# Fitting a nanobody to a phosphotransferase EIIB domain

The surface this nanobody covers combines an exposed hydrophobic stretch of helix, a serine-rich loop and a threonine-bearing turn, with charged residues around the rim. It belongs to a phosphotransferase system EIIB component type 2/3 domain-containing protein from the Terrabacteria group.

Target sequence: MSKKTIIVACASSMITSTMAANKIREIAKTNGLPEPRILQLKFSEVAGALESNQIDFIVPTGKLQENVTKGIKVIPGTPFVTGVNEEKSESLVLEALKELD

Starting nanobody: EVQLVESGGGVVQPGGSLRLSCAASGFPLSYMLNYWYRQAAGIERELIASILYSGKLRYVDSVKGRFTISRDNSENTMYLQMNSLRAEDTGLYYCAALLFDPDSDDVYWGQGTLVTVSS

Here is the predicted structure of the unmutated complex.
């Protein structure tokens, strides 16, 4: 399994992106997968990061503007912040971490 | 205005215990996400424990099994029970509360309470 590079993004405070990033690292560890490289960014920084990095998928903890993410897979991260209905996002993250290049 | 006030910090020997309190005023903690952070000298603040909206508790690996976050809604106070303390737990401990909105993250912070673990 190759190491993944992921953007985890929040509106401003970085608290919610830290929660989602910690959950993603836990998913990788629990499933014996390589620890991903995580870029924790504000929504405003995502477009610039996509220009300078090869990103496997994006996990926003809120509403991320459509014009920012064109073509890159987006997995909702808000469930990791609230603790509600995490199962779908957890499965999508696990699938993406396992995906071969 | 939401205000958070920590108390309970102090000096303790390795292996000891402390209980930190964070009394909130101005808004119920139960409507917010609740956190404890810590900051060692020369390092950025580290999120160590959370209470989520679901009531689920989250911890970083370095404190799992030793620290317990809890909340008493009738007192509008959250707590951090710290057991089996180690020298590396020394630092300034902050509580925080987040009124989460998908468009913004309004965060309220306490002033911090110092925990020193030394012999």
């Amino acid at each position: 399994m190759s190491k993944k590079t992921i953007i985890v993004a929040c509106a401003s405070s970085m608290i919610t992106s830290t929660m989602a990033a910690n959950k993603i690292r836990e998913i990788a560890k629990t499933n014996g997968l390589p620890e991903p490289r995580i870029l924790q960014l504000k929504f405003s920084e995502v477009a610039g990061a996509l220009e300078s990095n090869q990103i496997d998928f994006i996990v926003p903890t809120g509403k991320l503007q459509e014009n920012v993410t064109k073509g890159i897979k987006v997995i909702p991260g808000t469930p990791f912040v609230t603790g509600v209905n995490e199962e779908k996002s957890e499965s999508l993250v696990l699938e993406a971490l396992k995906e071969l290049d | 205005e939401v205000q958070l006030v920590e108390s309970g910090g102090g000096v303790v020997q390795p292996g000891g215990s402390l209980r930190l309190s964070c009394a909130a005023s101005g808004f119920p903690l139960s409507y917010m996400l609740n956190y404890w952070y810590r900051q060692a000298a020369g390092i950025e603040r580290e999120l160590i424990a959370s209470i989520l909206y679901s009531g689920k508790l989250r911890y970083v690996d370095s404190v799992k099994g030793r620290f317990t976050i809890s909340r008493d809604n009738s007192e509008n106070t959250m707590y951090l029970q710290m057991n089996s303390l180690r020298a590396e737990d020394t630092g300034l401990y902050y509580c925080a509360a987040l009124l989460f909105d998908p468009d913004s993250d309004d965060v309220y912070w306490g002033q911090g309470t110092l925990v020193t673990v030394s012999s």

All structures and outcomes here are computed predictions, plausible but untested by experiment. Numbering runs sequentially along each chain and follows no antibody scheme. Each mutant is built on, and compared with, the best design so far: the incumbent.

## CDR3 and the hydrophobic helix

Problem: The binder's D103 grazes target A11 and K63, while its D105 hydrogen-bonds to target S13. Gain, loss or no change from D103Y+D105Y?

Solution: A large predicted loss. The mutant has no reliable modelled placement, so its contacts are unknown. Two bulky rings may fit poorly where the acids sit.

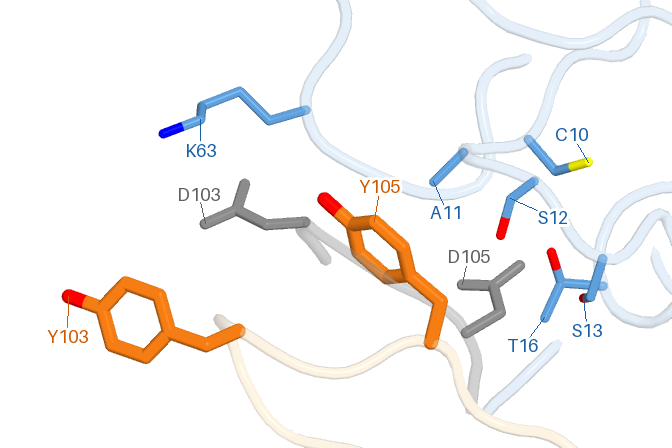
D103Y+D105Y laid onto the incumbent's pose near target A11, S13 and K63, with old side chains gray, new ones orange and target residues blue. These views use one predicted model apiece and draw its polar contacts as dashes; the text follows the consensus of the predictions, so the two can differ.

Problem: The binder's K56 forms a salt bridge with target E86, and its F100 rests against target T16, T78, V81 and T82. What does K56R+F100L do to binding?

Solution: It impairs predicted binding, and the docking becomes uncertain. Arginine keeps the charge, making the lost ring a suspect, but neither edit is tested alone.

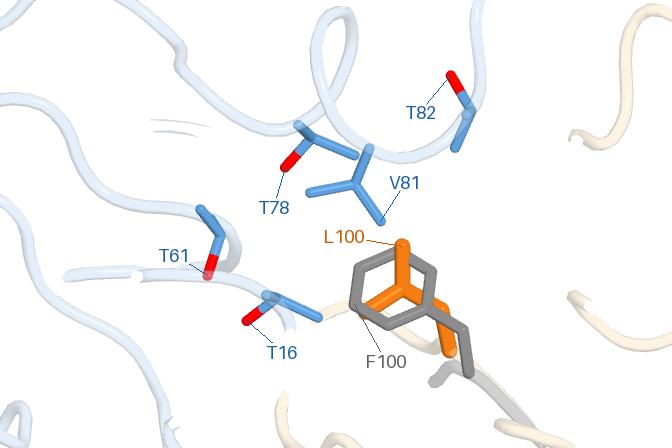
F100L beside target T16, T78, V81 and T82.

Problem: In CDR1, Y35 lies against target I15 and M19. How does Y35F change binding?

Solution: It boosts predicted binding, and F35 joins the incumbent. The ring keeps both partners, and binder L98 now reaches I15. This greasy patch probably prefers a side chain with no hydroxyl to bury.

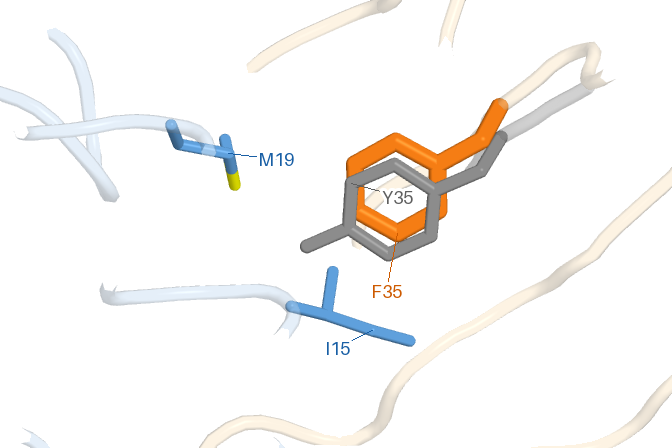
Y35F beside target I15 and M19.

## CDR2 and the turn around target T82

Problem: Binder L52 touches target T82 and G83. Binder R58 sits near the target's like-charged K23, but bonds to its F80 backbone and pairs with its E86. Does binding drop with L52Y+R58D?

Solution: Yes, predicted binding drops steeply, and no dependable pose emerges. Aspartate would plausibly repel E86, while tyrosine may crowd the turn.

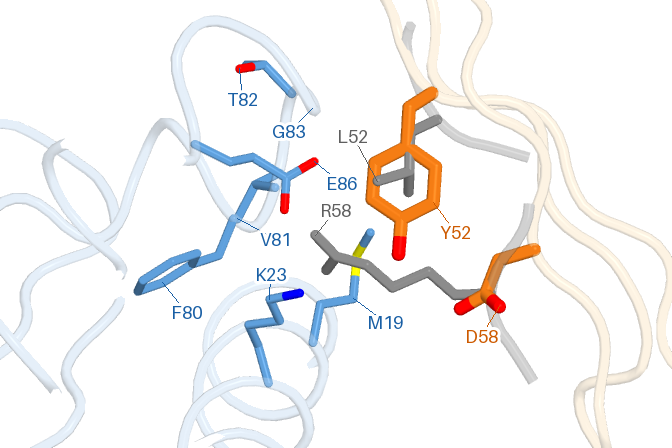
L52Y+R58D near target K23, F80, T82 and E86.

Problem: Binder S54 hydrogen-bonds to the backbone of target T82 and G83. Is S54N worse at binding than the incumbent?

Solution: Yes, it is predicted to be worse. N54 holds on to G83 but loses the backbone bond to T82. Binder L33 gains target V81, while binder K56 and L98 let go of target G83 and I15, respectively. In this setting, asparagine may nudge the loop out of position.

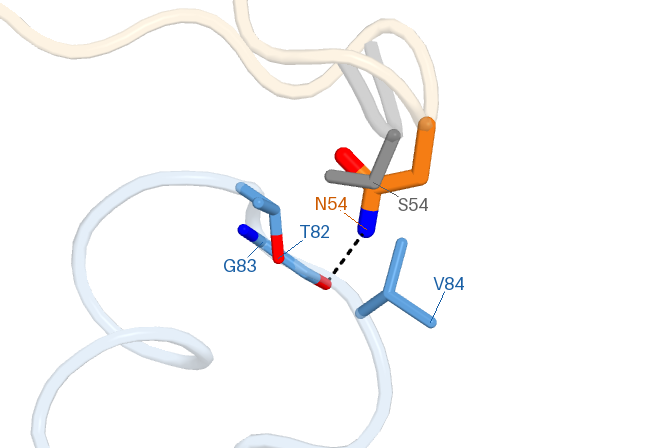
S54N beside target T82, G83 and V84.

Problem: Binder K56 engages target E86 and the G83 backbone, and binder F100 leans on target T16 and T78. Would K56Q+F100H tighten or loosen the grip?

Solution: Loosen it, the model predicts. Q56 hardly reaches its partners, and binder D105 loses contacts with target S13. Binder H100 and P102 gain bonds to the backbone of target T61 and K63, respectively, but these apparently cannot repay the lost salt bridge and packing.

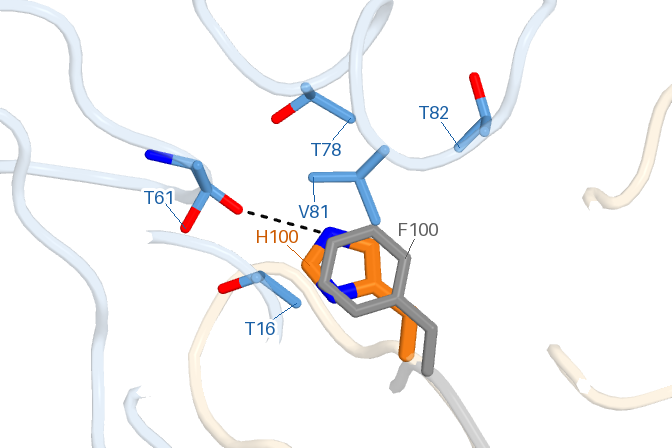
F100H among target T16, T61 and T78.

Problem: Binder L52 sits against target T82 and G83. Gain, loss or no change from L52M?

Solution: A predicted loss. Methionine keeps those contacts and adds target M19, F80 and V81, though binder L98 leaves target I15. A flexible chain may cost more to hold still than branched leucine, even while touching more surface.

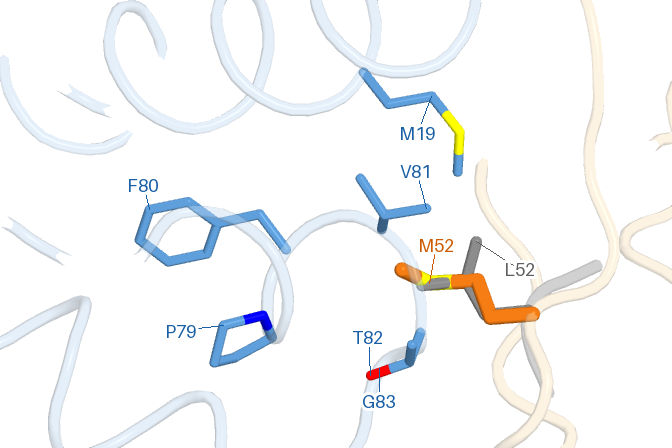
L52M near target M19 and the stretch from P79 to G83.

## The serine loop and the T82 turn

Problem: In CDR3, D105 touches target S13 and hydrogen-bonds to its backbone. What does D105E do to binding?

Solution: It enhances predicted binding, and E105 is carried forward. Glutamate nestles against target A11, S13 and T16, bonding to the S13 backbone and the hydroxyls of S13 and T16. The extra methylene probably delivers the carboxylate deeper into this cluster of hydrogen-bond donors.

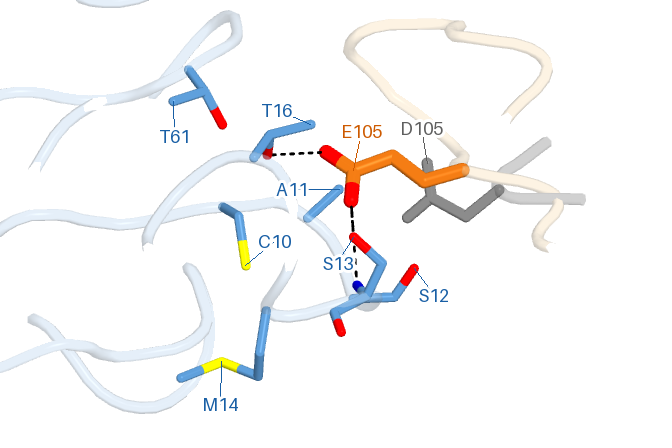
D105E beside target A11, S13 and T16.

Problem: Binder L52 still covers target T82 and G83. How does L52T change binding?

Solution: It erodes predicted binding severely. Threonine retains both neighbors and even bonds to the T82 backbone, so the contacts do not explain the result. Leucine's greater hydrophobic bulk may be what matters.

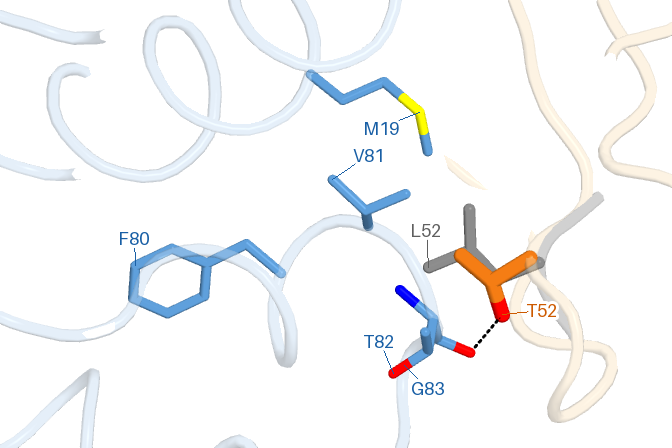
L52T beside target V81, T82 and G83.

Problem: Binder Y53 rests on target T82, their backbones hydrogen-bonded, while binder F100 contacts target T16, T78, V81 and T82. Does binding drop with Y53L+F100W?

Solution: No, predicted binding climbs, and both edits enter the incumbent. L53 preserves the T82 contacts. W100 gives up T16 but bonds to the target's T61 backbone, presumably through its indole NH. Binder S54 and P102 add bonds to target T82 and K63, respectively, and binder L33 meets V81. Tryptophan offers an attractive explanation, but the edits share the credit.

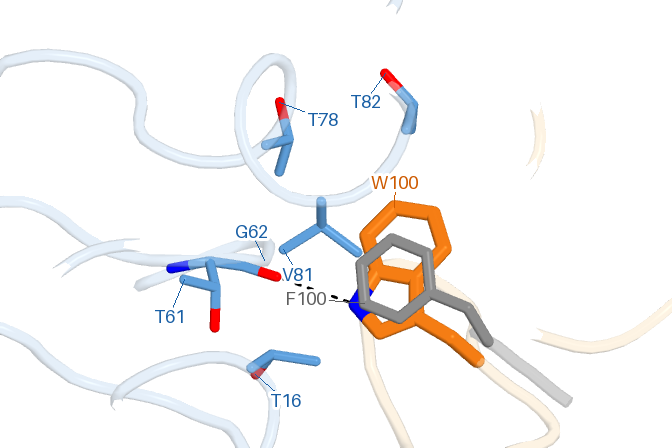
F100W among target T61, T78, V81 and T82.

Problem: Binder D103 brushes target A11 and K63, while binder E105 hydrogen-bonds with target S12, S13 and T16. Is D103V+E105S worse at binding than the incumbent?

Solution: Yes, far worse in the prediction. Both new residues only skim the serine loop, and binder W100 loses its bond to target T61. Serine is probably too short to replace glutamate's network, though valine may contribute to the loss.

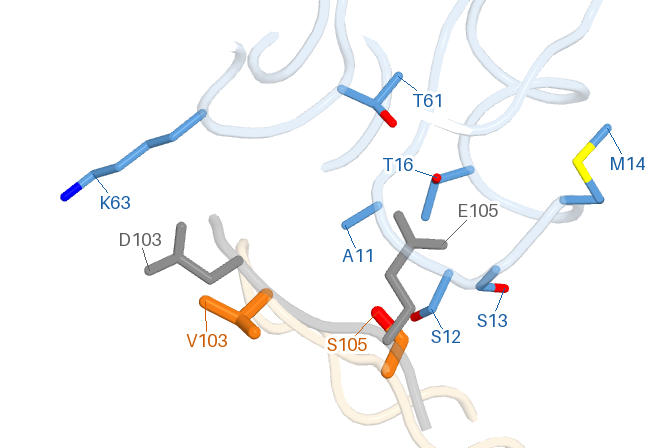
D103V+E105S near target A11, S12, S13 and K63.

## CDR1, CDR2 and the surface around target M19

Problem: Binder F35 lies on target I15 and M19, and binder D103 makes glancing contact with target A11 and K63. Would F35I+D103E tighten or loosen the grip?

Solution: Tighten it, by prediction, and both edits are kept. I35 touches only I15, while E103 settles against K63. Binder L33 takes over M19 from binder L52, and binder L98 and W109 reach target T16 and I15, respectively. A smaller residue at 35 may let its neighbors close in, or the longer acid may help, or both.

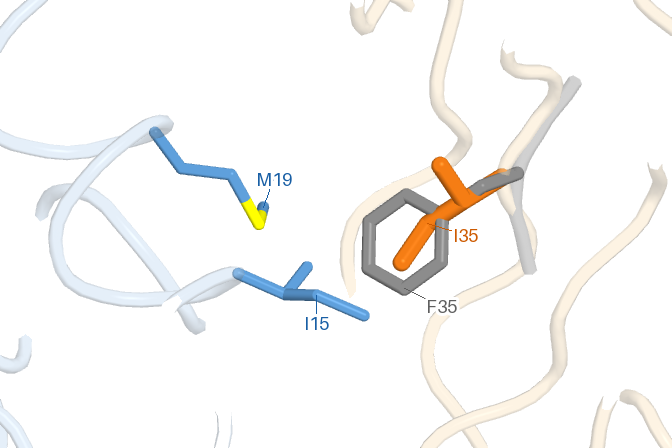
F35I beside target I15 and M19.

Problem: Binder L33 spans target M19 and V81, and binder I35 touches target I15. Gain, loss or no change from L33I+I35Y?

Solution: A predicted loss. I33 keeps its partners and Y35 adds M19, but the binder's framework residues Y37 and L47 part from target I15 and T18. Tyrosine may prop the surfaces apart, consistent with its earlier showing against phenylalanine, though L33I could also matter.

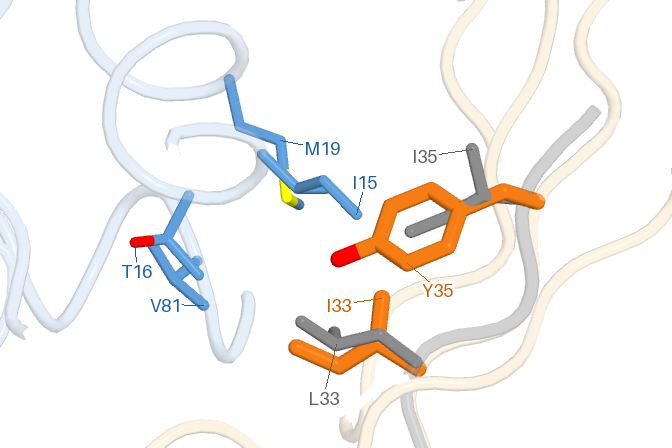
L33I+I35Y near target I15, M19 and V81.

Problem: Binder L52 covers target V81, T82 and G83, while binder L53 touches T82 and shares a backbone bond with it. What does L52Y+L53Y do to binding?

Solution: It greatly impairs predicted binding. Y52 adds target M19 and a bond to the target's F80 backbone, Y53 keeps the old contacts, and binder S54 loses a bond to T82. These changes hardly account for so large a fall, but it fits a preference for leucine's shape at 52.

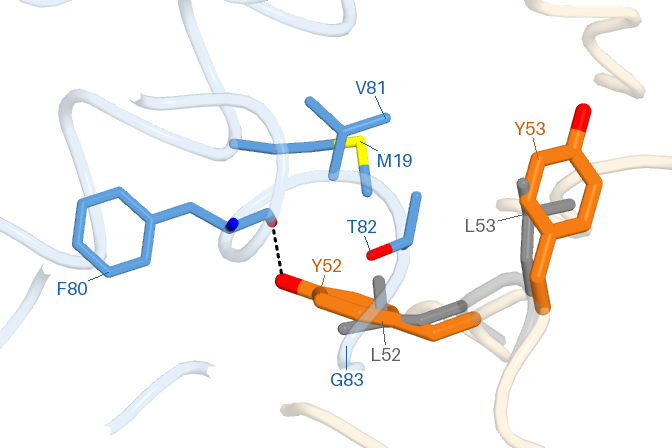
L52Y+L53Y near target M19, F80 and T82.

## Polar contacts of CDR3 and CDR2

Problem: Binder E105 lies against target A11 and hydrogen-bonds with target S12, S13 and T16. How does E105Y change binding?

Solution: It sharply erodes predicted binding. Tyrosine touches S13 and T16 without any of those bonds, and binder I35 and Y37 lose target I15. The ring probably cannot enter the loop as a carboxylate does.

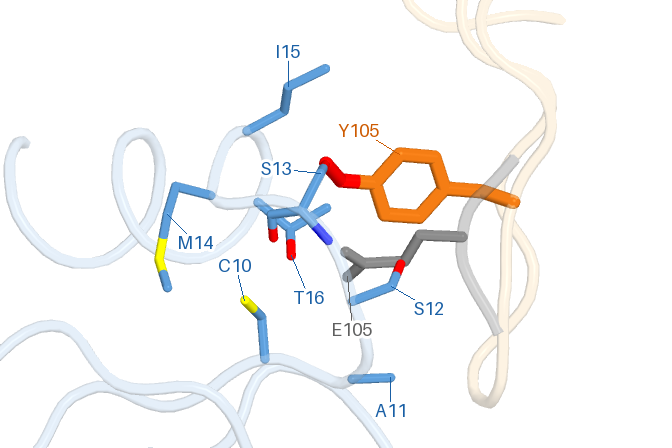
E105Y beside target S12, S13, I15 and T16.

Problem: E105Q swaps the binder acid that bonds to target S12, S13 and T16 for an amide of similar size. Does binding drop?

Solution: Yes, predicted binding drops a long way. Q105 bonds to T16 and the target's T61 backbone but leaves the serine loop. Since length is preserved, the loop likely wants the negative charge and both accepting oxygens.

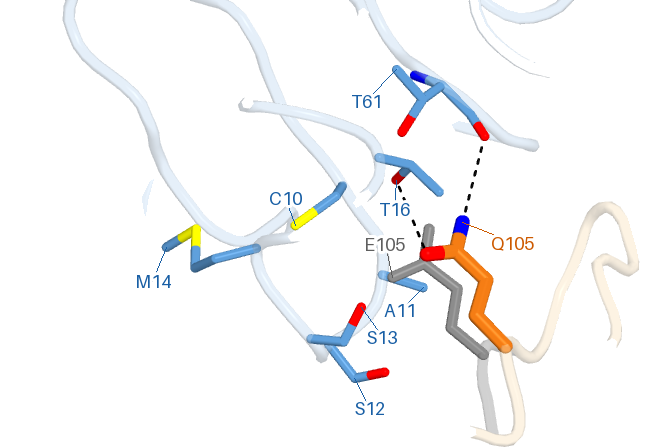
E105Q near target S12, S13, T16 and T61.

Problem: Binder S54 bonds to the backbone of target T82 and G83, now with L53 as its neighbor. Is S54N on this background worse at binding than the incumbent?

Solution: No, it is predicted to be about equivalent, and serine stays. N54 keeps the backbone bond to T82, while L53 shifts its own from T82 to target V81. Retaining that bond at 54 may be why asparagine is tolerated this time.

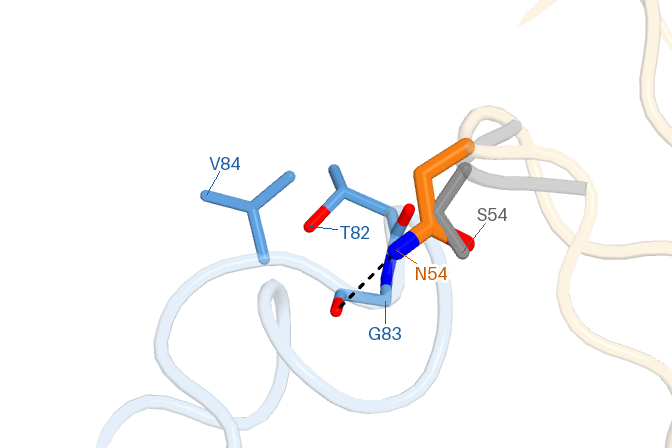
S54N alongside target T82, G83 and V84.

Problem: Binder W100 bonds to the target's T61 backbone and rests on its T78, V81 and T82. Binder D101 has no lasting target contact. Would W100Y+D101S tighten or loosen the grip?

Solution: Neither, the model suggests, so the incumbent stands. Y100 keeps those partners, adds target T16 and hydrogen-bonds to T78, while S101 stays unengaged. Tyrosine seems to offer what tryptophan does: a broad ring carrying a hydrogen-bond donor.

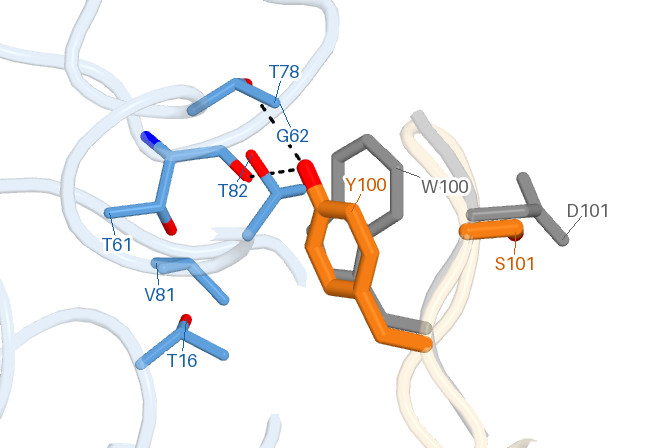
W100Y+D101S near target T16, T61, T78 and T82.

## The whole interface

The best design carries Y35I+Y53L+F100W+D103E+D105E relative to the start. It is predicted to bind far better, with a confidently modelled interface.

Final nanobody: EVQLVESGGGVVQPGGSLRLSCAASGFPLSYMLNIWYRQAAGIERELIASILLSGKLRYVDSVKGRFTISRDNSENTMYLQMNSLRAEDTGLYYCAALLWDPESEDVYWGQGTLVTVSS

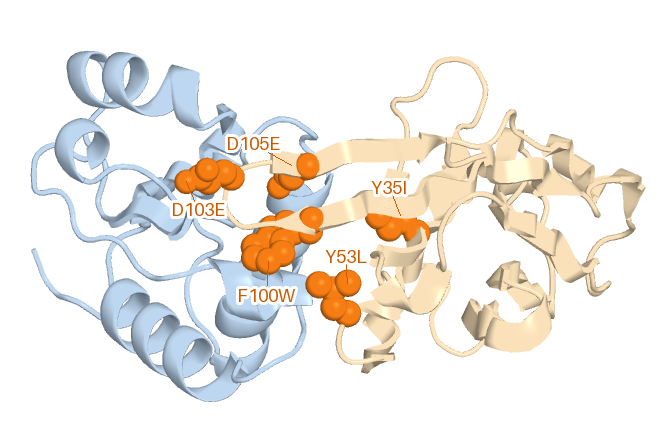
The final complex, with the target pale blue, the binder pale orange and side chains that differ from the start as orange spheres.

The predictions favor glutamate at binder position 105, with the reach and charge to engage target S12, S13 and T16. They also favor leucine at 52, against the target's V81 to G83 turn. At binder position 100, tryptophan or tyrosine can both pack and bond to the target's T61 backbone, although that evidence comes from paired edits. At 35, a nonpolar side chain suits target I15, with isoleucine in the best design.

Around this core, the favored binder keeps backbone bonds from positions 53 and 54 to target T82, and salt bridges from K56 and R58 to target E86 and from D61 to target K29. The predictions argue against neutral residues at 105, methionine, threonine or tyrosine at 52, and tyrosine at 35. Less directly, they discourage smaller side chains at 100 and an acid at 58. Extra contacts alone do not signal a better fit on this surface.